# Minibinder designs against a bacterial ubiquitin-like domain-containing protein

Target sequence: MNQHQHDSQNKMHLTILVDGIPKEEDFVSNLKVEEVIKMLLPPGEKQNWEKYILSDRENKLDTSKSLEDNGVKENDVLSLTQKDGGGGHLDF

Starting binder sequence: MAKKKAKEFTEEELREELRENYNTKEEIEEQYIKVAKRALKAINNASDYLKEMIKNGESEEDIRTYLEAFEVQKDIYIRRLDRLGRLKELFDEQ

Predicted structure:
Amino acid sequence: MNQHQHDSQNKMHLTILVDGIPKEEDFVSNLKVEEVIKMLLPPGEKQNWEKYILSDRENKLDTSKSLEDNGVKENDVLSLTQKDGGGGHLDF
Amino acid sequence: MAKKKAKEFTEEELREELRENYNTKEEIEEQYIKVAKRALKAINNASDYLKEMIKNGESEEDIRTYLEAFEVQKDIYIRRLDRLGRLKELFDEQ
């Protein structure tokens, strides 16, 4: 497969845990974490993207920054979870 | 490295969340059950996935990486359940 067909975009391969299930995806490295979260959610839940966090082993990722600006590396394993806070209206 | 503990909730923060989000105790209990079911689903999936990794002979490093990632996800669910329990207690105090 030609992975360089769209060379204007640098991609990385990631594994995202959703409810304990690993999902392997390729993402543009300069893609904002907000957009990554939206891509991982089903269509009816995408509008609720703010209710979710993407985390590595130690840190929540900053949703206003890109994957690479958050220090995410090729083949990292990340976790997608709903935020602590019960109703989804408070940011913690 | 020691795991980073989630920030403890102040009573004032909890009371504000309670006021903004829940009109009845039943709403808090329903959310608690929803989160508990999701946590249980995630734990069951992790158990199945770990068994498959072991069956397939995946490396110790890969298994460790998966378990550490899942631990983060598990801790988030547990803290959410703790917070909901605290909200239910505060609701009873009103």
């Amino acid at each position: 497969m030609n992975q360089h067909q769209h060379d204007s975009q640098n991609k990385m391969h990631l594994t995202i845990l959703v409810d304990g299930i690993p999902k392997e995806e390729d993402f543009v490295s300069n893609l904002k974490v907000e957009e990554v979260i939206k891509m991982l959610l089903p269509p009816g839940e995408k509008q609720n993207w703010e209710k979710y966090i993407l985390s590595d082993r130690e840190n929540k990722l900053d949703t206003s920054k890109s994957l690479e600006d958050n220090g995410v590396k090729e083949n990292d394993v990340l976790s997608l979870t709903q935020k602590d806070g019960g109703g989804g209206h408070l940011d913690f | 490295m020691a795991k980073k503990k989630a920030k403890e909730f102040t009573e004032e923060e909890l009371r504000e969340e309670l006021r903004e989000n829940y009109n009845t105790k039943e709403e808090i209990e329903e959310q608690y059950i929803k989160v508990a079911k999701r946590a249980l689903k995630a734990i069951n999936n992790a158990s199945d996935y770990l068994k498959e990794m072991i069956k397939n002979g995946e490396s110790e490093e890969d298994i460790r990486t998966y378990l550490e990632a899942f631990e983060v996800q598990k801790d988030i669910y547990i803290r959410r359940l703790d917070r909901l329990g605290r909200l239910k207690e505060l609701f009873d105090e009103q």

All structures and binding outcomes here are computed predictions, and none was checked by experiment.

## The binder's N-terminal loop and helices

The first design carried Glu8Pro, at a binder loop position with no lasting target contact. In short, predicted binding was about the same, and the starting binder remained the parent sequence. The pose shifted, but Pro8 also stayed clear of the target, which may explain why the stiffer residue mattered so little.

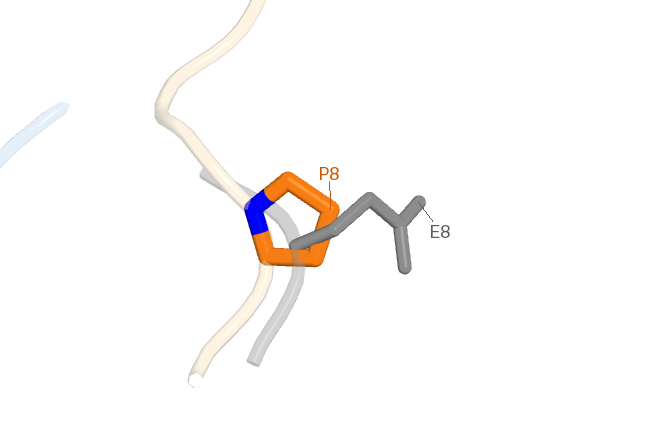
Glu8Pro, with the old binder overlaid on the new pose, the old side chain gray and the new one orange; target residues, blue in these close-ups, are too distant to appear. Dashes in these pictures mark polar contacts in a single prediction; the text goes by what most predictions agree on, which may be fewer bonds.

The next design combined Asn21Thr and Gln73His. Asn21, in helix 1, had grazed target Gly87 and Leu90. Gln73, in helix 3, had lain against target Thr81 and hydrogen-bonded to Ser79 and the backbones of Leu17, Gly20 and Leu80. The variant was predicted to be a far stronger binder and became the parent sequence.

In a shifted pose, Thr21 brushed target Gly85 and Gly86. His73 kept the bonds to Gly20 and Ser79 while resting on Leu17 and Ser79. Binder Arg38 traded its salt bridge with target Asp19 for a hydrogen bond to Gln82, and binder Lys41 settled against Asp19. Histidine's flat, polar ring plausibly suited a site offering both greasy surface and hydrogen bonds, but this design could not apportion the credit.

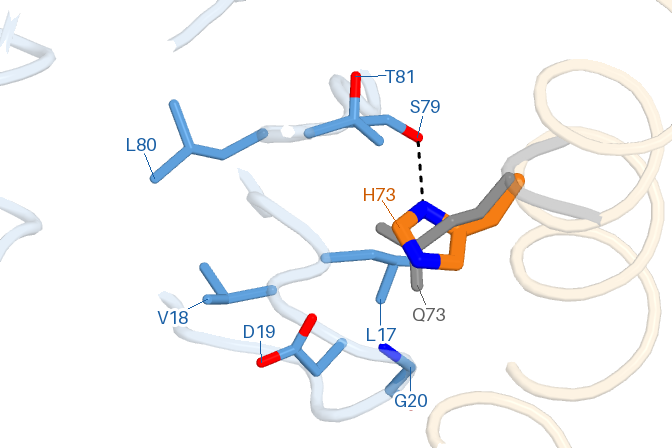
Gln73His near target Leu17, Gly20 and Ser79, with the old binder overlaid on the new pose.

Lys3Ile was paired with the reversion Thr21Asn. Loop residue Lys3 had no stable contact, and Thr21 lightly touched target Gly85 and Gly86. This variant was predicted to bind less well and was dropped. Ile3 reached target Arg57 and Asn21 hydrogen-bonded to the Gly86 backbone, so the added contacts did not explain the decline.

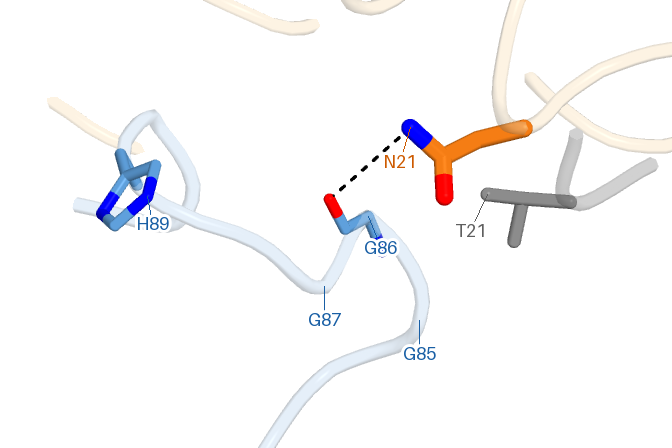
Thr21Asn beside target Gly85, Gly86, Gly87 and His89.

Ala6Phe and Lys88Ala came next. Loop residue Ala6 had skimmed target Glu58, while Lys88 in helix 3 made no regular contact. The prediction was worse binding, and the parent sequence stayed. Phe6 spread across target Ser55, Glu58, Lys60 and Phe92, with a backbone hydrogen bond to Glu58, and Ala88 remained off the interface. These contacts gave no clear reason for the loss.

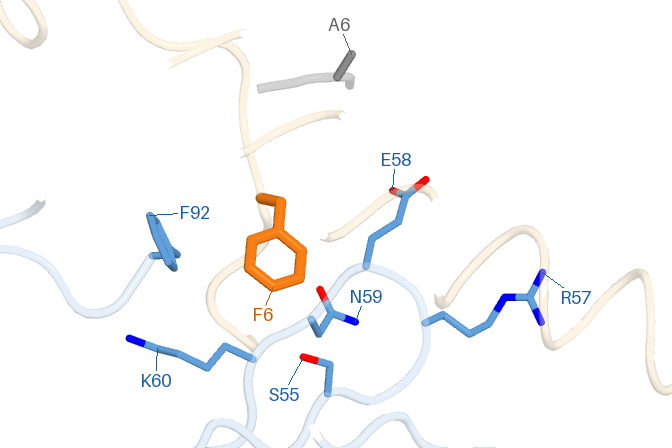
Ala6Phe near target Ser55, Glu58, Lys60 and Phe92, with the old binder overlaid on the new pose.

## Target Gly20 and the tail

Phe70Leu replaced a helix 3 ring that lay on target Gly20. Compared with the parent sequence, it was the weaker binder in the model and was not kept. Leu70 only grazed target Leu17 and Gly20, although binder Phe9 gained contact with target Leu90. Glycine leaves its backbone exposed, and a branched side chain probably covered it less well than a flat ring.

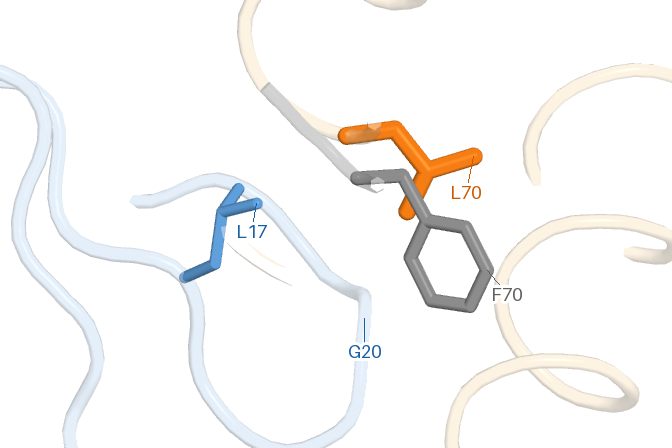
Phe70Leu next to target Leu17 and Gly20.

Phe70His put a different ring in place of the one covering target Gly20. It was expected to bind far worse and was discarded. His70 made only glancing contact with target Leu17 and Gly20, suggesting that the site needed phenylalanine's size and nonpolar character as well as flatness.

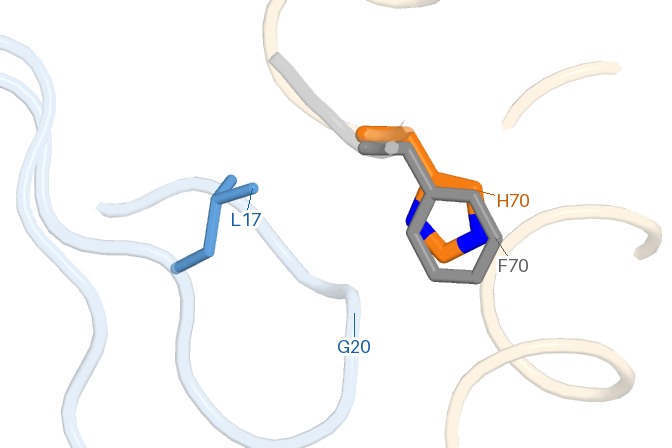
Phe70His next to target Leu17 and Gly20.

Thr21Asn was then made alone, removing the threonine that brushed target Gly85 and Gly86. The computed result was worse binding, so Thr21 stayed. Asn21 touched target Gly86 and Gly87 just as lightly, leaving the cause unclear. Still, the result suggested that Thr21 had contributed to the earlier gain alongside His73.

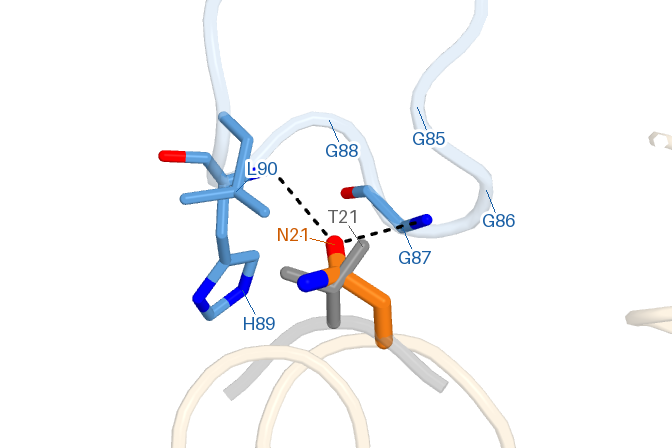
Thr21Asn beside the target stretch from Gly85 to Leu90.

## Target Arg57, Glu58 and the helix 2 contacts

Lys7Arg changed a loop residue at the fringe of target Glu58. Predicted binding was neither stronger nor weaker, and the parent sequence was retained. Arg7 kept both the charge and the faint contact, consistent with a neutral exchange, although binder Lys41 lost its packing on target Asp19.

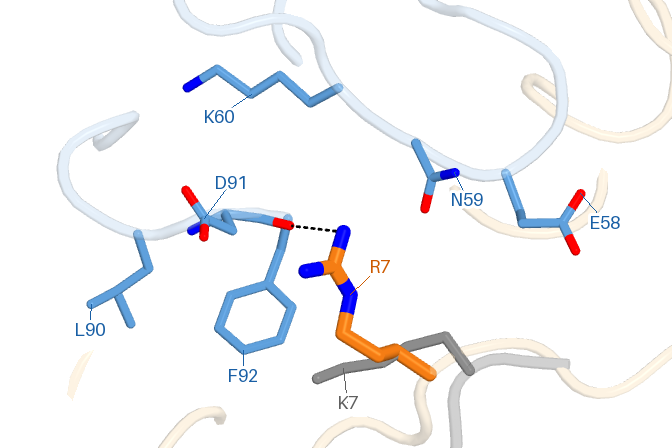
Lys7Arg near target Glu58, Asn59 and Lys60.

Lys4Phe was combined with Tyr77Phe. Lys4 had grazed target Glu58, and Tyr77 in helix 3 had rested on target Thr81. The variant was expected to bind far worse and was set aside. Phe4 skimmed target Arg57 and Phe77 still met Thr81, but the pose moved, with binder Arg38 leaving target Gln82 for Asp19. Either the lost hydroxyl or the bulky loop residue could have been responsible.

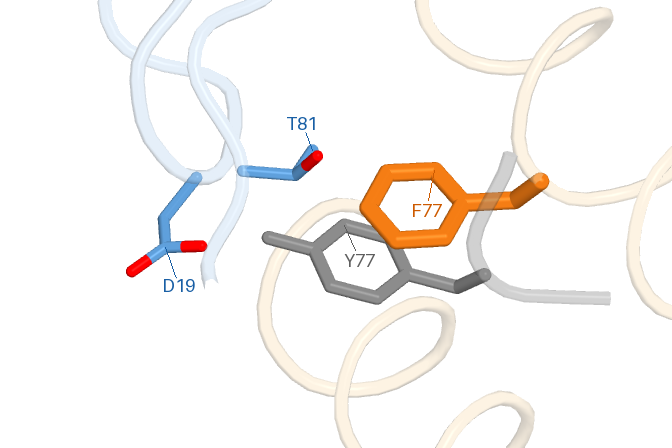
Tyr77Phe with target Asp19 and Thr81.

Another design joined Lys4Ala, at that same marginal Glu58 contact, with Gln31Asp, where the helix 2 glutamine had lain on target Gly85. Modelled binding was better, and this became the parent sequence. Ala4 had no persistent contact and Asp31 only brushed Gly85, while binder Phe9 and Glu17 gained packing on target Phe92 and Leu90, respectively. The shorter side chains may have let the target's tail settle differently, though neither was tested alone.

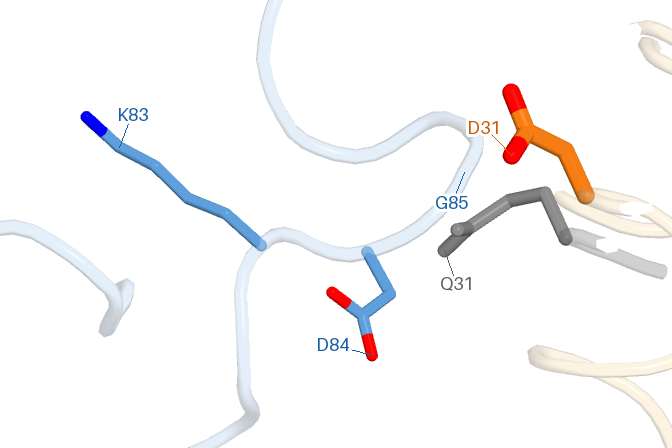
Gln31Asp near target Lys83, Asp84 and Gly85.

## Around target Asp19

Lys41Tyr came with Leu84Ile. In this parent sequence, Lys41 in helix 2 lay against target Asp19 and formed a salt bridge with it, while Leu84 in helix 3 was off the interface. The variant was the weaker predicted binder and was dropped. Tyr41 kept the packing without the charge, Ile84 made no contact, and binder Arg38 lost a salt bridge to target Asp84. Lost charge pairing was a plausible cause, although Ile84 could not be excluded.

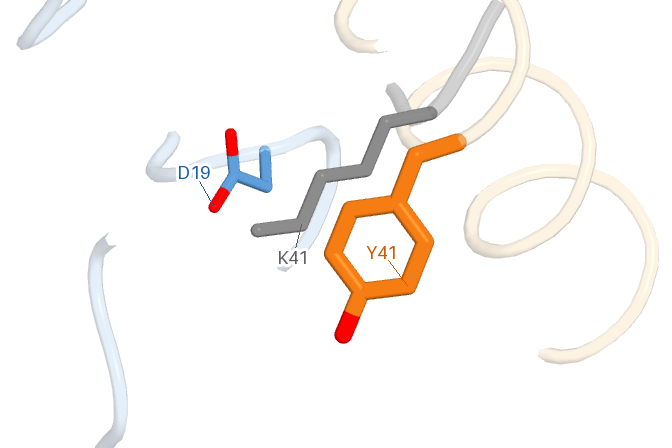
Lys41Tyr beside target Asp19.

Asp31Gln and Asn45Phe followed, both in helix 2. Asp31 had skimmed target Gly85, while Asn45 had hydrogen-bonded to the target Asp19 backbone and leaned on Ile21. This design was predicted to bind far worse and was rejected. The model could not place it reliably on the target. Since earlier designs had docked with Gln31, suspicion fell on Phe45, which was bulkier and lacked a hydrogen-bonding side chain.

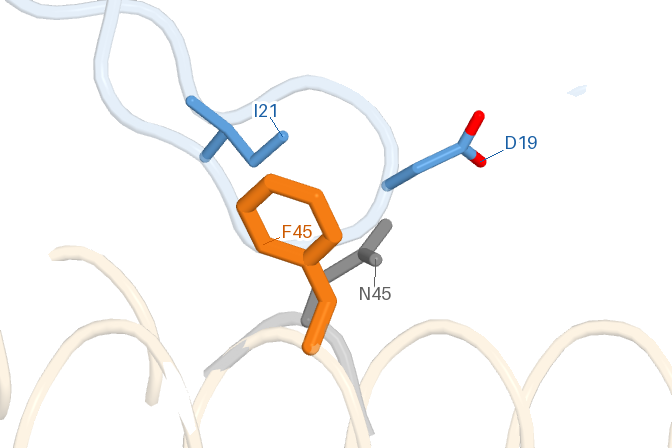
Asn45Phe near target Asp19 and Ile21, with the variant overlaid on the earlier design's pose.

## Target Phe92, Asp84 and the central strands

Ala6Phe was made alone, again replacing an alanine at the edge of target Glu58. The prediction was better binding, and the variant became the parent sequence. Phe6 lay against target Glu58 and Phe92, apparently taking over the Phe92 contact from binder Phe9. Binder Ala2 gained a backbone hydrogen bond to target Arg57, and binder Arg83 replaced Arg38 in pairing with target Asp84. Aromatic packing may have anchored the loop. The earlier loss with Phe6 could have reflected either Lys88Ala or the different parent sequence.

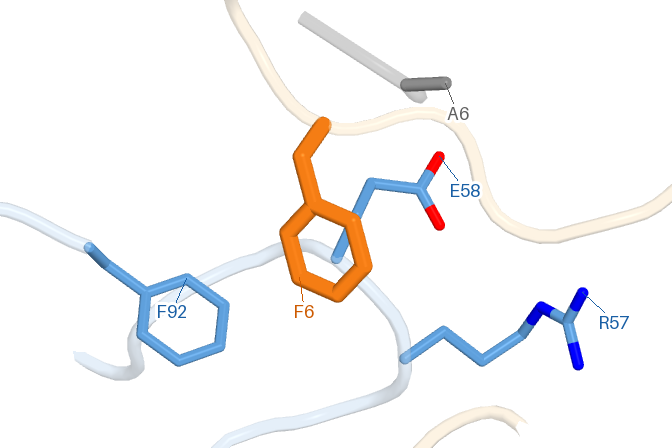
Ala6Phe with target Arg57, Glu58 and Phe92.

Phe9Ile and Phe70Tyr altered a loop residue that grazed target Phe92 and the ring covering target Gly20. The variant was computed to be a far weaker binder and was not kept. No dependable pose emerged. Tyrosine's hydroxyl may have fitted poorly near Gly20, in line with the other losses at position 70, but Ile9 may also have contributed.

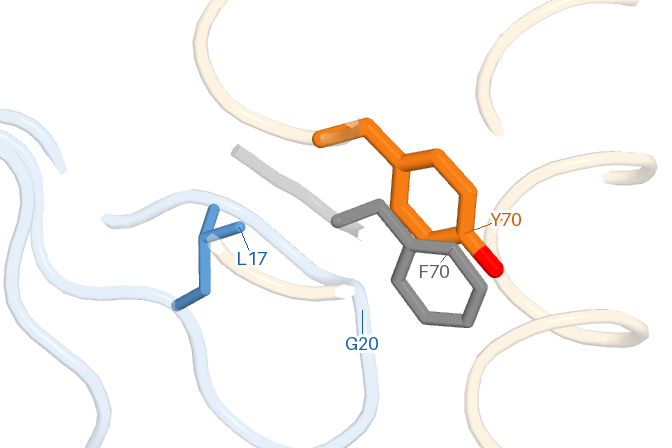
Phe70Tyr near target Leu17 and Gly20.

Lys3Asn was paired with Arg83Met. Lys3 had lightly touched target Arg57, and Arg83 in helix 3 had bridged to target Asp84 while lying on Leu90. Predicted binding was far worse, so the parent sequence stood. Asn3 still grazed Arg57, and Met83 met Leu90 and Phe92 but could not form the salt bridge. Although binder Arg38 picked up Asp84, the Ala2 bond to Arg57 and the Phe6 and Ile76 contacts with Phe92 disappeared. The new packing seemed a poor trade, though neither substitution was isolated.

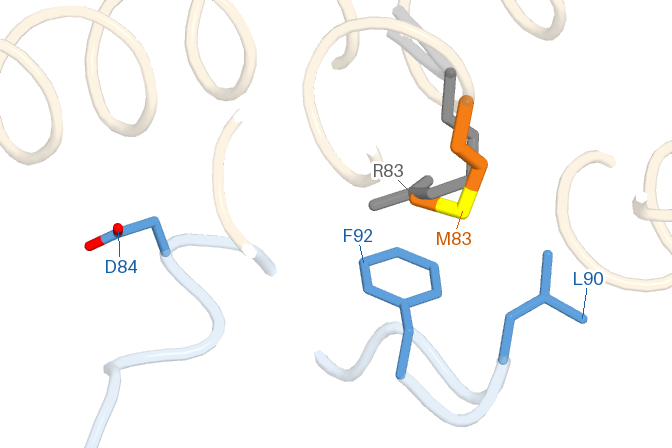
Arg83Met with target Asp84, Leu90 and Phe92.

Glu17Ala shortened a helix 1 residue that skimmed target His89 and Leu90. The prediction was far worse binding, and Glu17 was retained. Ala17 sat against Leu90, but binder Ala2 lost its bond to target Arg57 and binder Arg83 its bridge to target Asp84. The glutamate may have supported these contacts indirectly.

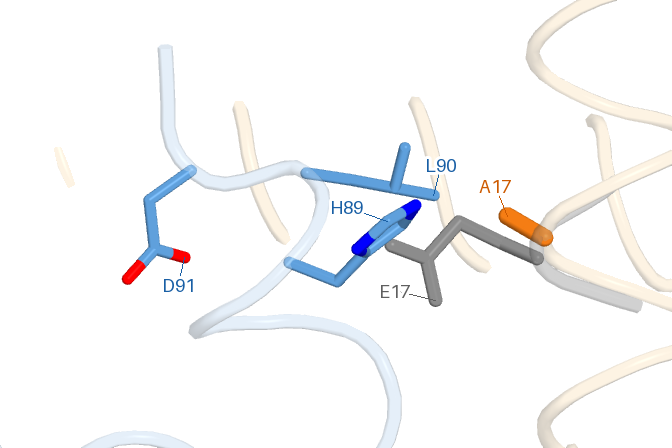
Glu17Ala near target His89, Leu90 and Asp91.

Val35Met and Arg79Tyr were made together. Val35 in helix 2 had rested on target Asp84, and Arg79 in helix 3 had brushed target Phe92. The variant was the weaker binder by prediction and was dropped. Met35 kept the Asp84 contact and Tyr79 lay on Phe92, but binder Ala2 again lost its bond to target Arg57. The extra bulk may have disturbed the N-terminal loop.

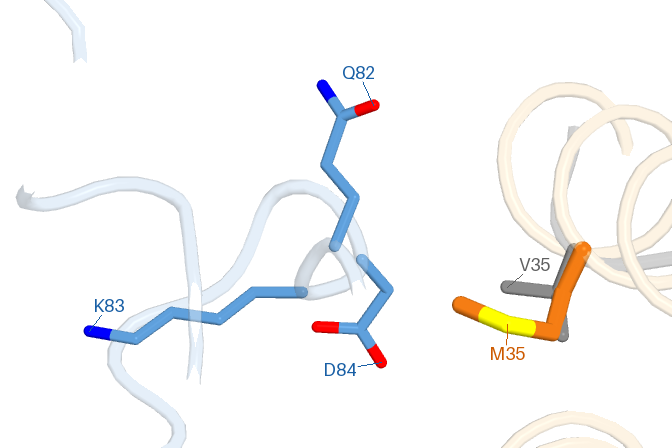
Val35Met near target Gln82, Lys83 and Asp84.

Ala42Gly was combined with Tyr66His. Ala42 in helix 2 had sat against target Asp19, and Tyr66 in helix 3 had hydrogen-bonded to the target Gly20 backbone while covering Pro22. The variant was expected to bind far worse and was discarded. Its placement on the target was uncertain. Glycine could have loosened the helix, or histidine could have fallen short of tyrosine's contacts.

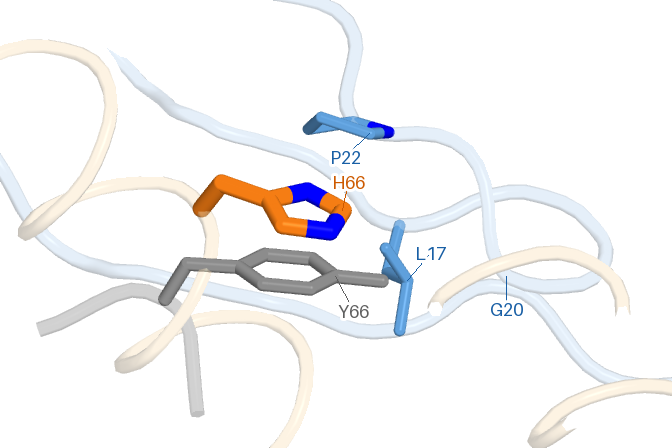
Tyr66His near target Leu17, Gly20 and Pro22.

## What the predictions favor at this interface

The best design carried Lys4Ala, Ala6Phe, Asn21Thr, Gln31Asp and Gln73His. It had a confidently modelled interface and was predicted to bind far better than the starting binder.

Final binder sequence: MAKAKFKEFTEEELREELRETYNTKEEIEEDYIKVAKRALKAINNASDYLKEMIKNGESEEDIRTYLEAFEVHKDIYIRRLDRLGRLKELFDEQ

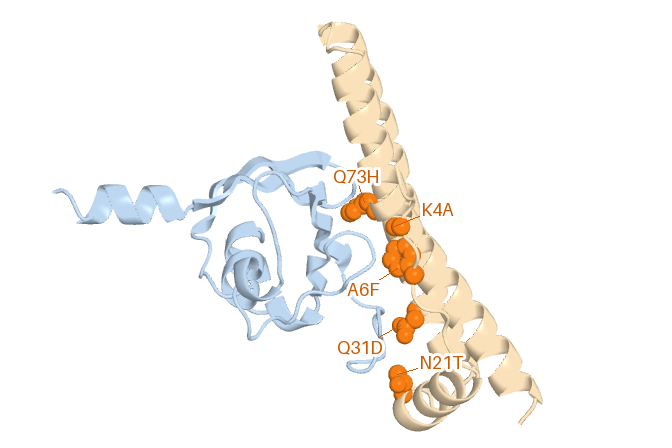
The final complex, with the target pale blue, the binder pale orange and side chains that differ from the start shown as orange spheres.

At the center, the predictions favored a large nonpolar ring, binder Phe70, over target Gly20. Beside it were rings that could both pack and hydrogen-bond: His73 at target Leu17, Gly20 and Ser79, and Tyr66 at target Gly20 and Pro22. Around target Asp19, the favored set was positive Lys41, small Ala42 and hydrogen-bonding Asn45. Binder Ile76, Tyr77 and Arg80 met target Thr81, and binder Arg38 bonded to target Gln82 and Lys83.

Along the target's tail, the favored designs had Thr21 and Asp31 by the glycines, Arg83 paired with target Asp84, aromatic Phe6 against target Glu58 and Phe92, and Glu17 despite its faint contact. Support was most direct for Phe6, Glu17, Thr21 and Phe70, each tested by a single substitution. The other preferences rested on paired substitutions or modelled contacts alone.

The predictions argued against replacing Phe70, shortening Glu17 or restoring Asn21, and more tentatively against giving up the charges at binder positions 41 and 83 or adding bulk at 45. Extra hydrophobic contact was an unreliable guide, since several designs gained it while losing polar contacts and were predicted to bind worse.